# A nanobody interface on a Salmonella DUF6966 domain

The surface covered by this nanobody is largely helical, mixing aromatic and aliphatic side chains with polar and charged ones, and it takes in a neighbouring loop. It belongs to a DUF6966 domain-containing protein from Salmonella enterica.

Target sequence: MKEKIRSTINDIIIVLQDNNERYWGNIFKEYLILLDGDYEQCIYNMKTLYGGMGSFNDLVLHKAGIPDKDENNKLDLLRHELYGLLK

Starting nanobody sequence: QVQLVETGGGSVQAGDSLTLSCAASERISTFFIIGWYRQVPGKEREPVAALLILSGIPNYADSVEGRFTISRDNAKNTMYLRMSSLKPEDTAVYYCAASYGPAPGGGYDYWGQGTQVTVSS

Computed backbone of the complex, before any changes:
């Protein structure tokens, strides 16, 4: 379970970096450190990613100021996968 | 309940430096993220700087990057905003904030009451 969560977080970081999302990319890097330091706290905190308006689940990726459909579909798959792993 | 208290605000001239302090009633090391926000009357509160506690990675608004530095001192239980090359546009009420989670959209768990910074031409 922990290694699958780590792998999914790493995939999310790659997508965020490729789309110039510095803030959220750094949040997920913080989660990698917390995952190793305190697994239960990490899982608990990551549930806030799905807290509705303004959360990570609301993030829209842009290219040249325009929402990027393909990148957002990729991100949607990953954040759905992560959601299932946090249960 | 976490309490945050800002100090160090005041009036300065353009080009000056100023350091804001924020004392916390809980250990700074236990938060996930700490940050500074500012608000000009009639406008929405806007992010200035954030610091991830475990990694130490900062994030800055474009308008302040290279001029402002967020930091903390775990022993003094205090976070800081060191502001240099101040501009009149930096005039605002500054708030410190802290959260046990990522605080998306500025949804920090705890906020200070604010300190005024005024930068004259």
């Amino acid at each position: 379970m922990k290694e699958k969560i780590r792998s999914t977080i790493n995939d999310i970081i790659i997508v965020l970096q490729d789309n110039n999302e510095r803030y959220w990319g750094n949040i997920f890097k913080e989660y990698l450190i917390l995952l190793d330091g305190d697994y239960e706290q990490c899982i608990y905190n990551m549930k806030t990613l799905y807290g509705g308006m303004g959360s990570f689940n609301d993030l829209v990726l842009h290219k040249a100021g325009i929402p990027d459909k393909d990148e957002n579909n990729k991100l949607d798959l990953l954040r759905h996968e992560l959601y299932g792993l946090l249960k | 309940q976490v309490q945050l208290v800002e100090t160090g605000g005041g009036s300065v001239q353009a080009g000056d430096s100023l350091t804001l302090s924020c004392a916390a009633s809980e250990r700074i090391s236990t938060f996930f993220i700490i940050g500074w926000y500012r608000q000009v009357p009639g406008k929405e509160r806007e992010p200035v700087a954030a610091l991830l506690i475990l990694s130490g990675i900062p994030n800055y608004a474009d308008s302040v990057e290279g001029r402002f530095t967020i930091s903390r001192d775990n022993a003094k239980n205090t976070m800081y905003l060191r502001m240099s090359s101040l501009k009149p546009e930096d005039t605002a009420v500054y708030y410190c904030a802290a959260s046990y989670g990522p605080a998306p959209g500025g949804g920090y768990d705890y906020w200070g009451q604010g300190t005024q910074v005024t930068v004259s031409s």

Residues are numbered sequentially along each chain, without an antibody numbering scheme. All structures and binding effects are computed rather than measured, and may be mistaken.

At the outset, the binder's CDR1 and CDR2 lie along the target helix bearing Asn26, Ile27, Glu30 and Leu34, while CDR3 reaches target Trp24, Asn45 and the loop at Gly54 and Ser55. Each design is built from, and compared with, the best so far, called the parent sequence.

## CDR3 and CDR1 around target Tyr23 and Trp24

The first design is Y100K+P102A+P104F+Y108W, all in CDR3. The binder's Tyr100 backbone hydrogen-bonds to target Asn45, Pro102 rests on target Ile27 and Tyr31, Pro104 meets target Trp24, Gly54 and Ser55, and Tyr108 has no steady contact. The predicted outcome is a gain in binding, and this becomes the parent sequence. Lys100 keeps the backbone bond, Phe104 lies against target Tyr23 and Trp24, and Trp108 grazes Tyr23. Ala102 retains target Tyr31 and forms a backbone hydrogen bond to Thr48. Aromatic packing and a backbone freed from proline may both contribute.

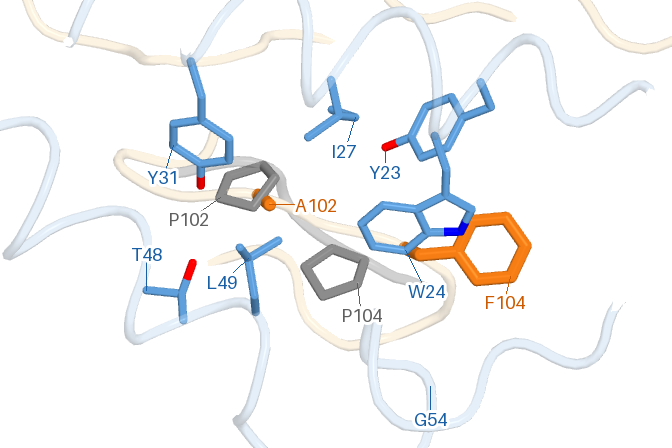
P102A and P104F near target Tyr23, Trp24, Tyr31 and Thr48, with old side chains gray, new ones orange and target residues blue. Throughout, dashed lines are the polar contacts of just the one model drawn; the text counts only contacts that most of the models share.

I33M+G107N replaces the binder's Ile33, which touches target Tyr23 from CDR1, and Gly107, which has no steady partner. Modelled binding is better than that of the parent sequence, and both replacements are carried forward. Met33 spans target Tyr23 and Ile27, while Asn107 brushes the target loop. Binder Phe32 picks up target Leu34, although Ala102 loses its bond to Thr48. Methionine's longer, flexible chain plausibly fills more of this hydrophobic surface.

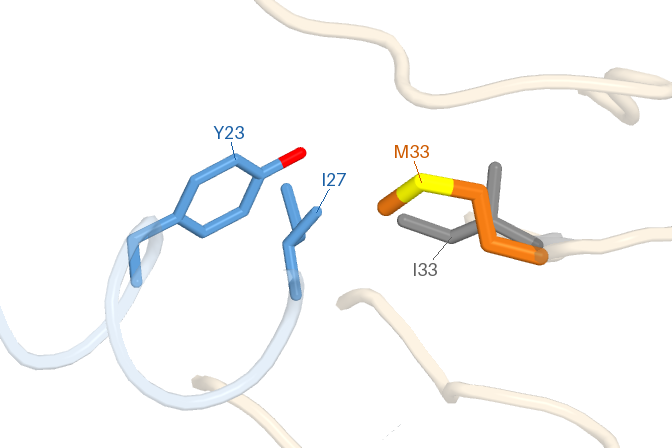
I33M beside target Tyr23 and Ile27.

## CDR2 along the helix and the tip of CDR3

I53N+F104L alters the binder's Ile53, whose backbone bonds to target Glu30, and Phe104, which lies against target Tyr23 and Trp24. Predicted affinity declines sharply. Asn53 keeps the bond, but Leu104 trades target Tyr23 for Gly54 and Ser55, and the binder's Met33 and Ala102 lose target Ile27 and Tyr31, respectively. Thinner hydrophobic packing may be responsible.

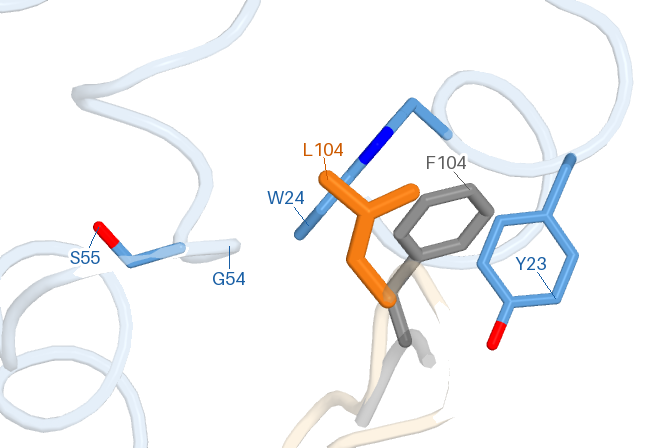
F104L among target Tyr23, Trp24, Gly54 and Ser55.

L52F+L54I+F104L combines the same CDR3 replacement with changes to binder Leu52, over target Asn26, Ile27 and Glu30, and binder Leu54, over target Glu30, Ile33 and Leu34. The mutant is expected to bind less avidly than the parent sequence. Phe52 adds target Tyr23, Ile54 keeps the old contacts, and Leu104 meets target Trp24 and Leu49. However, binder Phe32 and Met33 both leave target Ile27, suggesting that the new ring may crowd CDR1.

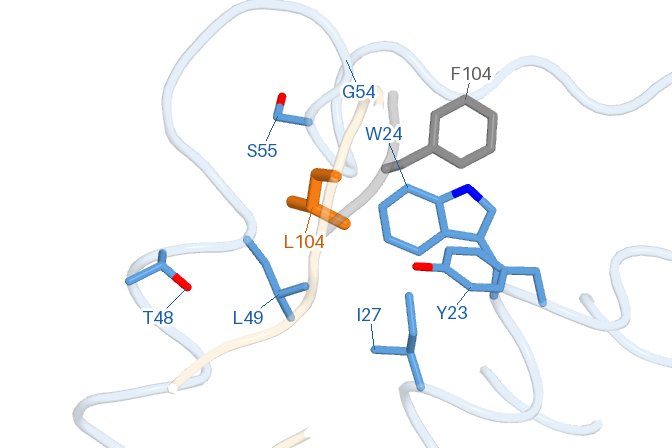
F104L near target Tyr23, Trp24 and Leu49.

N59I+F104I replaces two binder residues that touch target Tyr23, with Phe104 also touching Trp24. Here computed binding gets worse. Ile59 stays on Tyr23, whereas Ile104 settles on target Trp24, Gly54 and Ser55, and binder Leu52 and Ala102 both lose contacts. Like leucine, isoleucine may be a poor substitute for a broad ring beside tryptophan.

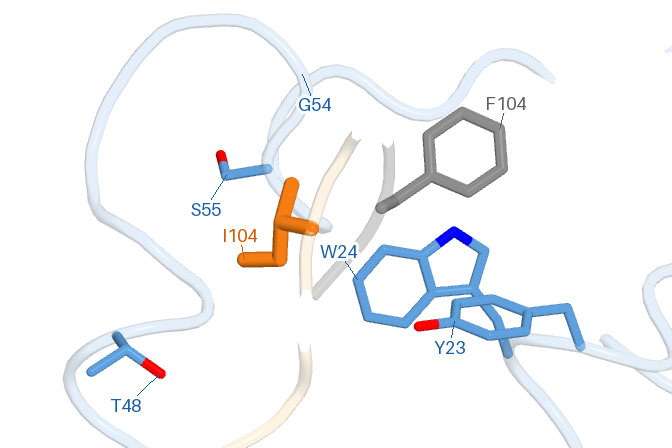
F104I near target Tyr23, Trp24, Gly54 and Ser55.

I57V+A103L shortens binder Ile57, which rests on target Asn26, and enlarges Ala103, whose backbone bonds to target Tyr23. The predicted result is a large loss. Val57 still reaches Asn26, but the pose shifts, and Leu103 lies among target Phe28, Tyr31, Met46 and Phe56. New contacts form along CDR3, while the bond to Tyr23 and Ala102's contacts with target Trp24 and Ile27 disappear. The original arrangement may have no room for leucine.

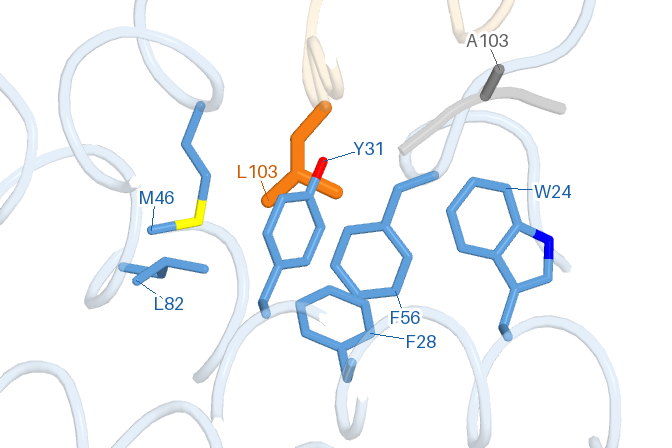
A103L near target Phe28, Tyr31, Met46 and Phe56, with the old binder laid onto the new pose.

## The face around target Glu30

F32I+L52K+I53N+I57M changes binder Phe32, which covers target Ile27, Glu30, Tyr31 and Leu34, together with the CDR2 residues that meet target Asn26, Ile27 and Glu30. Modelled binding is far worse than that of the parent sequence. No reliable placement emerges, so new contacts cannot be described. Removing a central ring and putting a charge against Ile27 are both plausible causes.

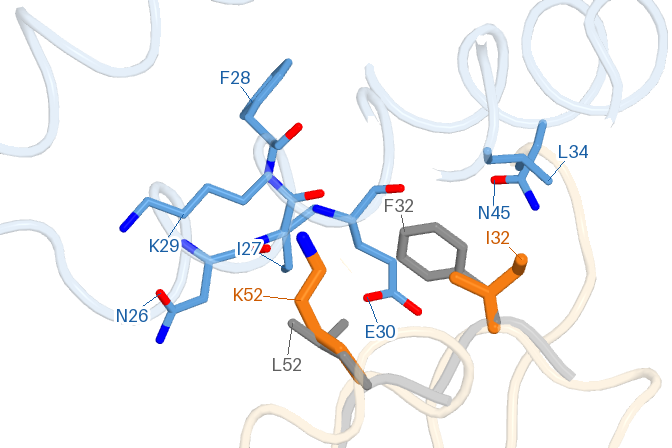
F32I and L52K near target Asn26, Ile27, Glu30 and Leu34, with the variant laid onto the earlier design's pose.

L54F+P58A involves binder Leu54, on target Glu30, Ile33 and Leu34, and Pro58, which has no steady contact. Predicted affinity falls steeply. Phe54 keeps the backbone bond to Glu30 but loses target Ile33, Ala58 stays clear of the target, and binder Ala102 loses target Tyr31. A rigid ring may fit this aliphatic patch poorly, though these modest changes hardly explain so large a drop.

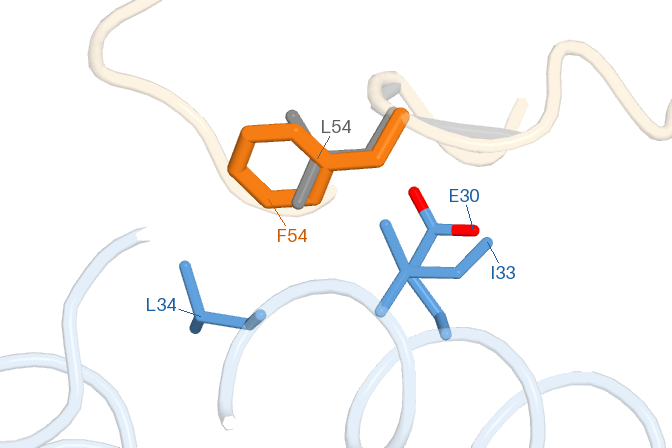
L54F beside target Glu30, Ile33 and Leu34.

L52Y+I53Q+I57V again alters the CDR2 residues facing target Asn26, Ile27 and Glu30. The mutant is predicted to hold the target less tightly than the parent sequence. Tyr52 adds a hydrogen bond to the backbone of target Tyr23, and Gln53 keeps the Glu30 bond. Yet Val57 only skims Asn26, and binder Phe32 loses target Leu34. The added bond apparently does not compensate for looser packing.

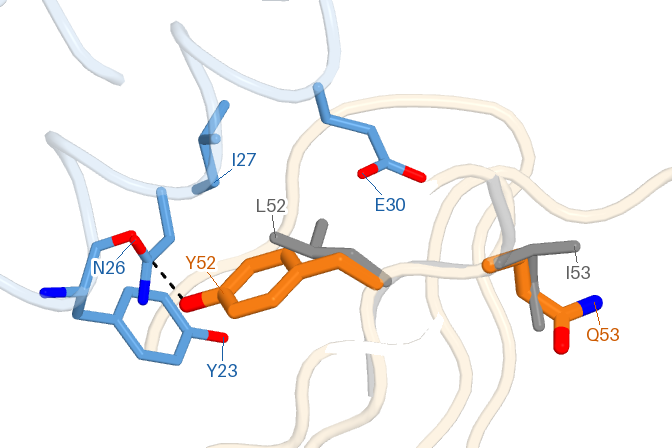
L52Y and I53Q near target Tyr23, Asn26, Ile27 and Glu30.

## CDR3 at target Asn45 and the neighbouring loops

P58A+G101V+G106L replaces binder Pro58 and Gly106, neither in steady contact, and Gly101, which grazes target Tyr31, Asn45 and Thr48. Computed binding gets better, and this becomes the parent sequence. Val101 nestles against target Tyr44, Asn45 and Thr48, Ala58 brushes Asn26, and Leu106 has no steady partner. Binder Phe32 and Ala102 also engage Asn45, although Ala102 gives up target Trp24 and Tyr31. Valine probably fills space that glycine left empty. Since P58A is tolerated here, L54F is the likelier source of their earlier joint loss.

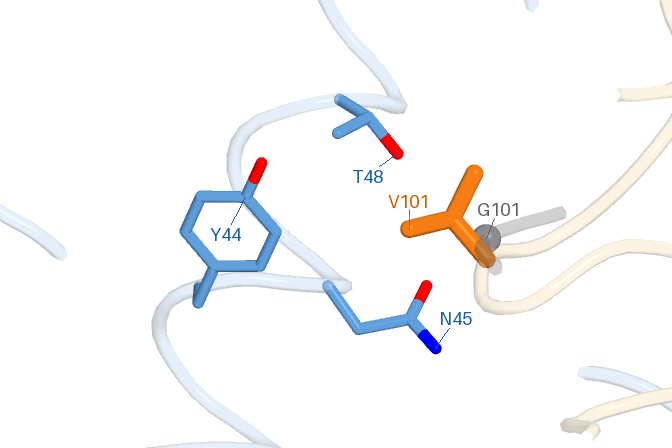
G101V beside target Tyr44, Asn45 and Thr48.

A50Y+L52R+I53L changes binder Ala50, at the edge of target Tyr23, Leu52, over target Asn26, Ile27 and Glu30, and Ile53, bonded to Glu30. The predicted outcome against the new parent sequence is a heavy loss. The binder cannot be placed with confidence. As with lysine, a positive charge at position 52 may suit Ile27 badly despite the nearby glutamate, and Tyr50 may add crowding.

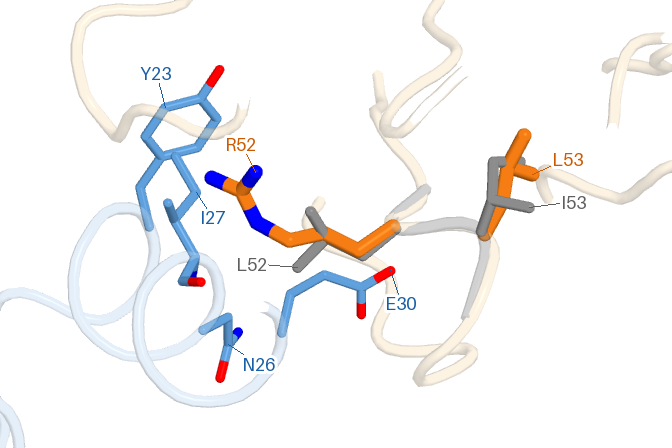
L52R and I53L near target Tyr23, Asn26, Ile27 and Glu30, with the variant laid onto the earlier design's pose.

L54V+F104L shrinks binder Leu54, on target Glu30, Ile33 and Leu34, and Phe104, which now sits on target Trp24, Gly54 and Ser55. Modelled binding is weaker than that of the parent sequence. Val54 keeps its backbone bond but packs only against Ile33, while Leu104 retains the same partners. Both smaller side chains probably bury less surface.

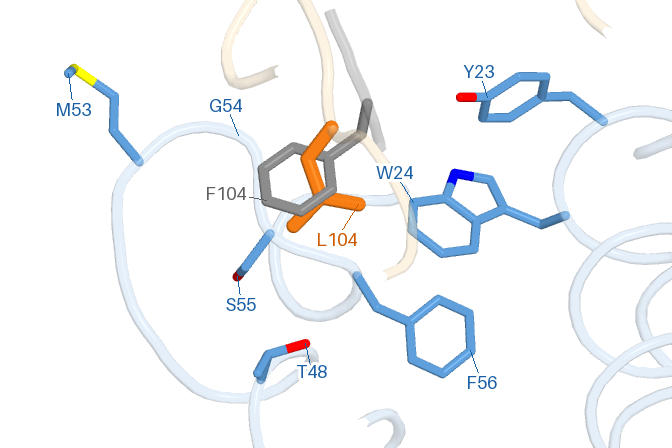
F104L near target Trp24, Gly54 and Ser55.

## CDR1 and CDR2 at the centre of the site

F32Y+I53Y+S55G alters binder Phe32, which now reaches target Asn45 as well as Ile27, Glu30, Tyr31 and Leu34, and binder Ile53 and Ser55, both hydrogen-bonded to Glu30. Predicted affinity drops greatly. No dependable binding geometry is found. Tyr32 may bring a hydroxyl into a tight space, and glycine cannot supply serine's side-chain bond.

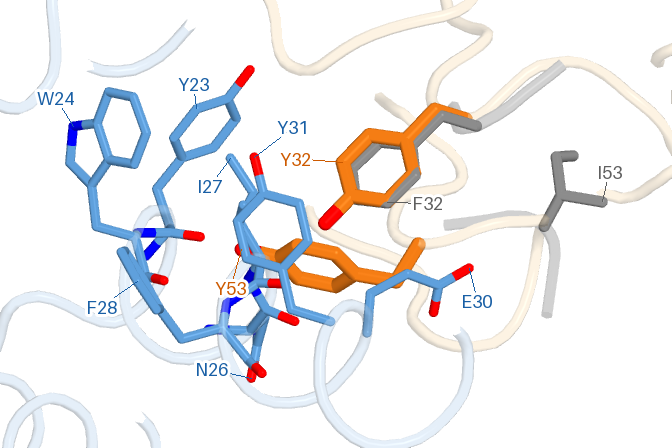
F32Y and I53Y near target Ile27, Glu30 and Tyr31, with the variant laid onto the earlier design's pose.

F32P+S55G replaces the same CDR1 ring and the binder serine that bonds to target Glu30. This mutant is expected to bind far less avidly than the parent sequence. Its position on the target is again unresolved. Proline would cover much less of the helix and could distort CDR1, although the loss of the serine hydroxyl may matter too.

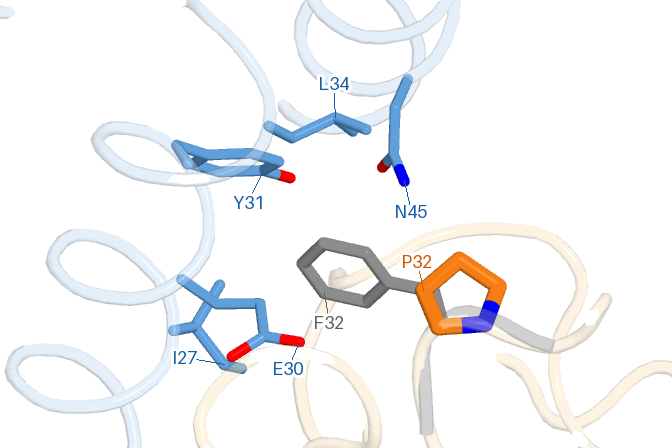
F32P near target Ile27, Glu30, Tyr31, Leu34 and Asn45, with the variant laid onto the earlier design's pose.

## From the Tyr23 edge across the site

V101I+F104P+W108Y enlarges binder Val101, on target Tyr44, Asn45 and Thr48, and restores the starting residues in place of Phe104, on target Trp24 and the loop, and Trp108, which skims target Tyr23. Computed binding gets worse. Ile101 loses Tyr44, Pro104 keeps only Trp24, and Tyr108 has no steady contact. Binder Asn59 leaves Tyr23, and a salt bridge from framework Glu65 to target Arg22 breaks. Reshaping CDR3 seems to loosen this whole edge.

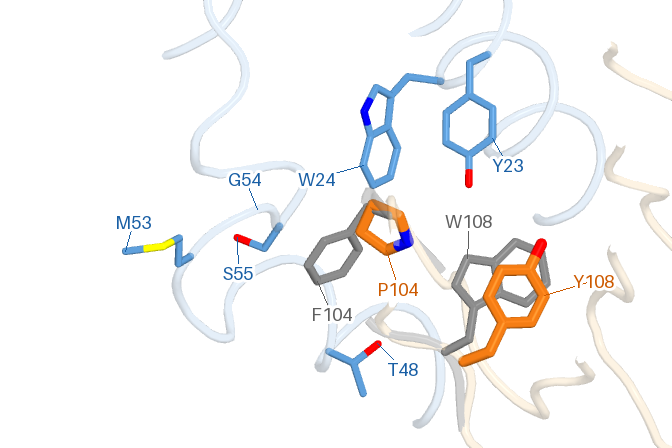
F104P and W108Y near target Tyr23, Trp24, Gly54 and Ser55.

M33E+K100R changes binder Met33, against target Tyr23, and Lys100, whose backbone bonds to target Asn45. The predicted outcome is a loss. Arg100 preserves the bond, but Glu33 makes only glancing contact with target Tyr23 and Ile27. Binder Phe104 gains contacts, while Asn59 and Ala103 release Tyr23 and the Glu65 salt bridge disappears. A carboxylate is probably ill suited to this hydrophobic spot.

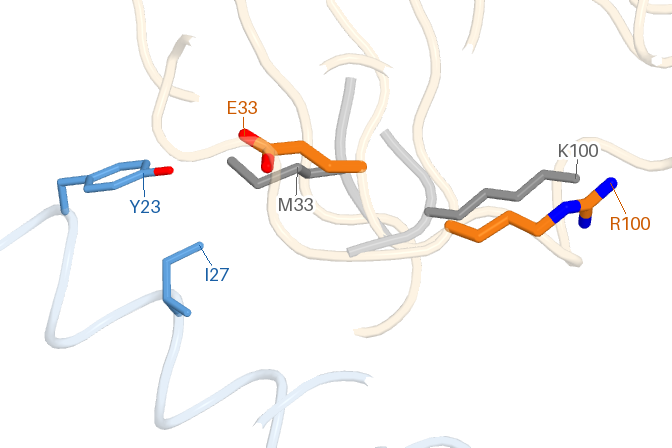
K100R and M33E, with target Tyr23 and Ile27.

F32Y+L54A+V101Y alters binder Phe32 at the centre, Leu54 on target Glu30, Ile33 and Leu34, and Val101 on target Tyr44, Asn45 and Thr48. Modelled binding is much poorer than that of the parent sequence. No trustworthy arrangement results. Alanine probably leaves a gap, while either tyrosine could be too large for its site.

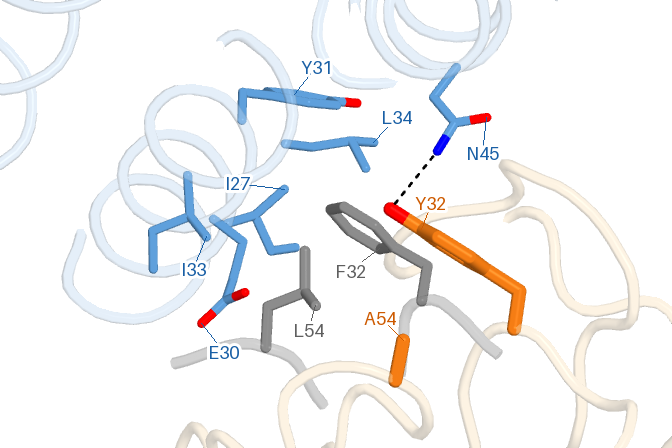
F32Y and L54A near target Ile27, Glu30, Ile33 and Leu34, with the variant laid onto the earlier design's pose.

L52F+L54I+I57L+A103W changes the CDR2 side chains lining the target helix from Asn26 to Leu34, along with binder Ala103, bonded to target Tyr23. Predicted affinity declines markedly. Phe52 adds Tyr23, Leu57 adds target Lys29, and Ile54 and Trp103 keep their predecessors' contacts. Meanwhile, binder Phe32 loses target Leu34 and Asn45, and Met33 loses Tyr23. As before with Phe52, added bulk seems to come at CDR1's expense.

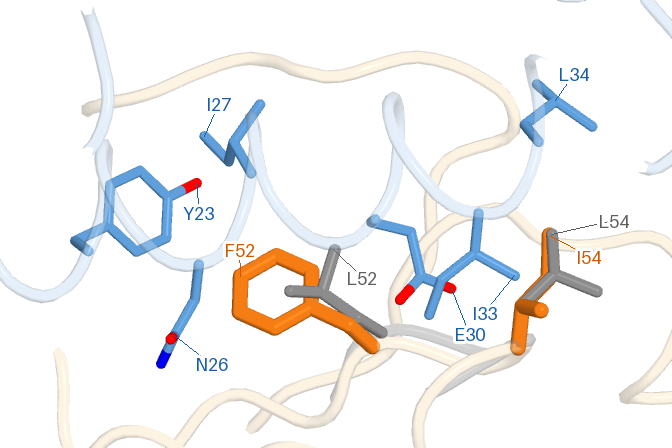
L52F and L54I near target Tyr23, Asn26, Ile27, Glu30, Ile33 and Leu34.

## The interface as a whole

The best design carries I33M+P58A+Y100K+G101V+P102A+P104F+G106L+G107N+Y108W. It is predicted to bind far better than the starting nanobody, with a confidently modelled interface.

Final sequence: QVQLVETGGGSVQAGDSLTLSCAASERISTFFMIGWYRQVPGKEREPVAALLILSGIANYADSVEGRFTISRDNAKNTMYLRMSSLKPEDTAVYYCAASKVAAFGLNWDYWGQGTQVTVSS

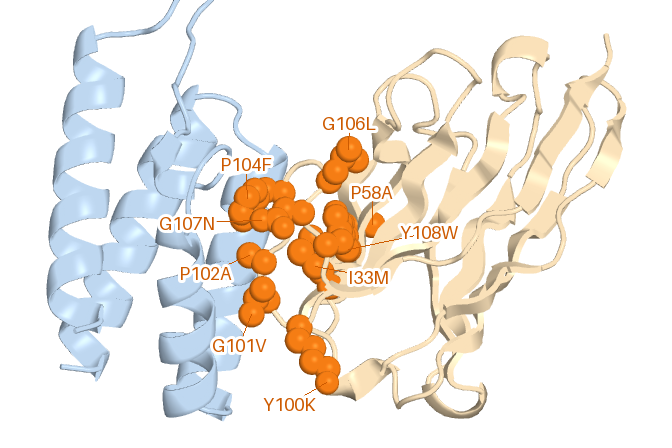
The whole final complex, with the target pale blue, the binder pale orange and side chains that differ from the start as orange spheres.

Because replacements always come in groups, preferences at single positions are inferences. The predictions favor phenylalanine at binder position 32, covering target Ile27, Glu30, Tyr31, Leu34 and Asn45, with an uncharged, flexible Met33 against target Tyr23. In CDR2 they favor the original aliphatic Leu52, Ile53, Leu54 and Ile57, with Ser55 and the loop backbone hydrogen-bonding to target Glu30. Binder Asn59, against target Tyr23 and Asn26, and Glu65, paired with target Arg22, complete that edge.

In CDR3 they favor a compact hydrophobic Val101 against target Tyr44, Asn45 and Thr48, small residues at 102 and 103 whose backbones bond to target Asn45 and Tyr23, and an aromatic Phe104 beside target Trp24. Position 100 contacts the target through its backbone. The changes they disfavor are replacing binder Phe32 or Ser55, placing charge at 33 or 52, adding rings to CDR2, shortening Leu54, enlarging Ala103 and removing the ring at 104.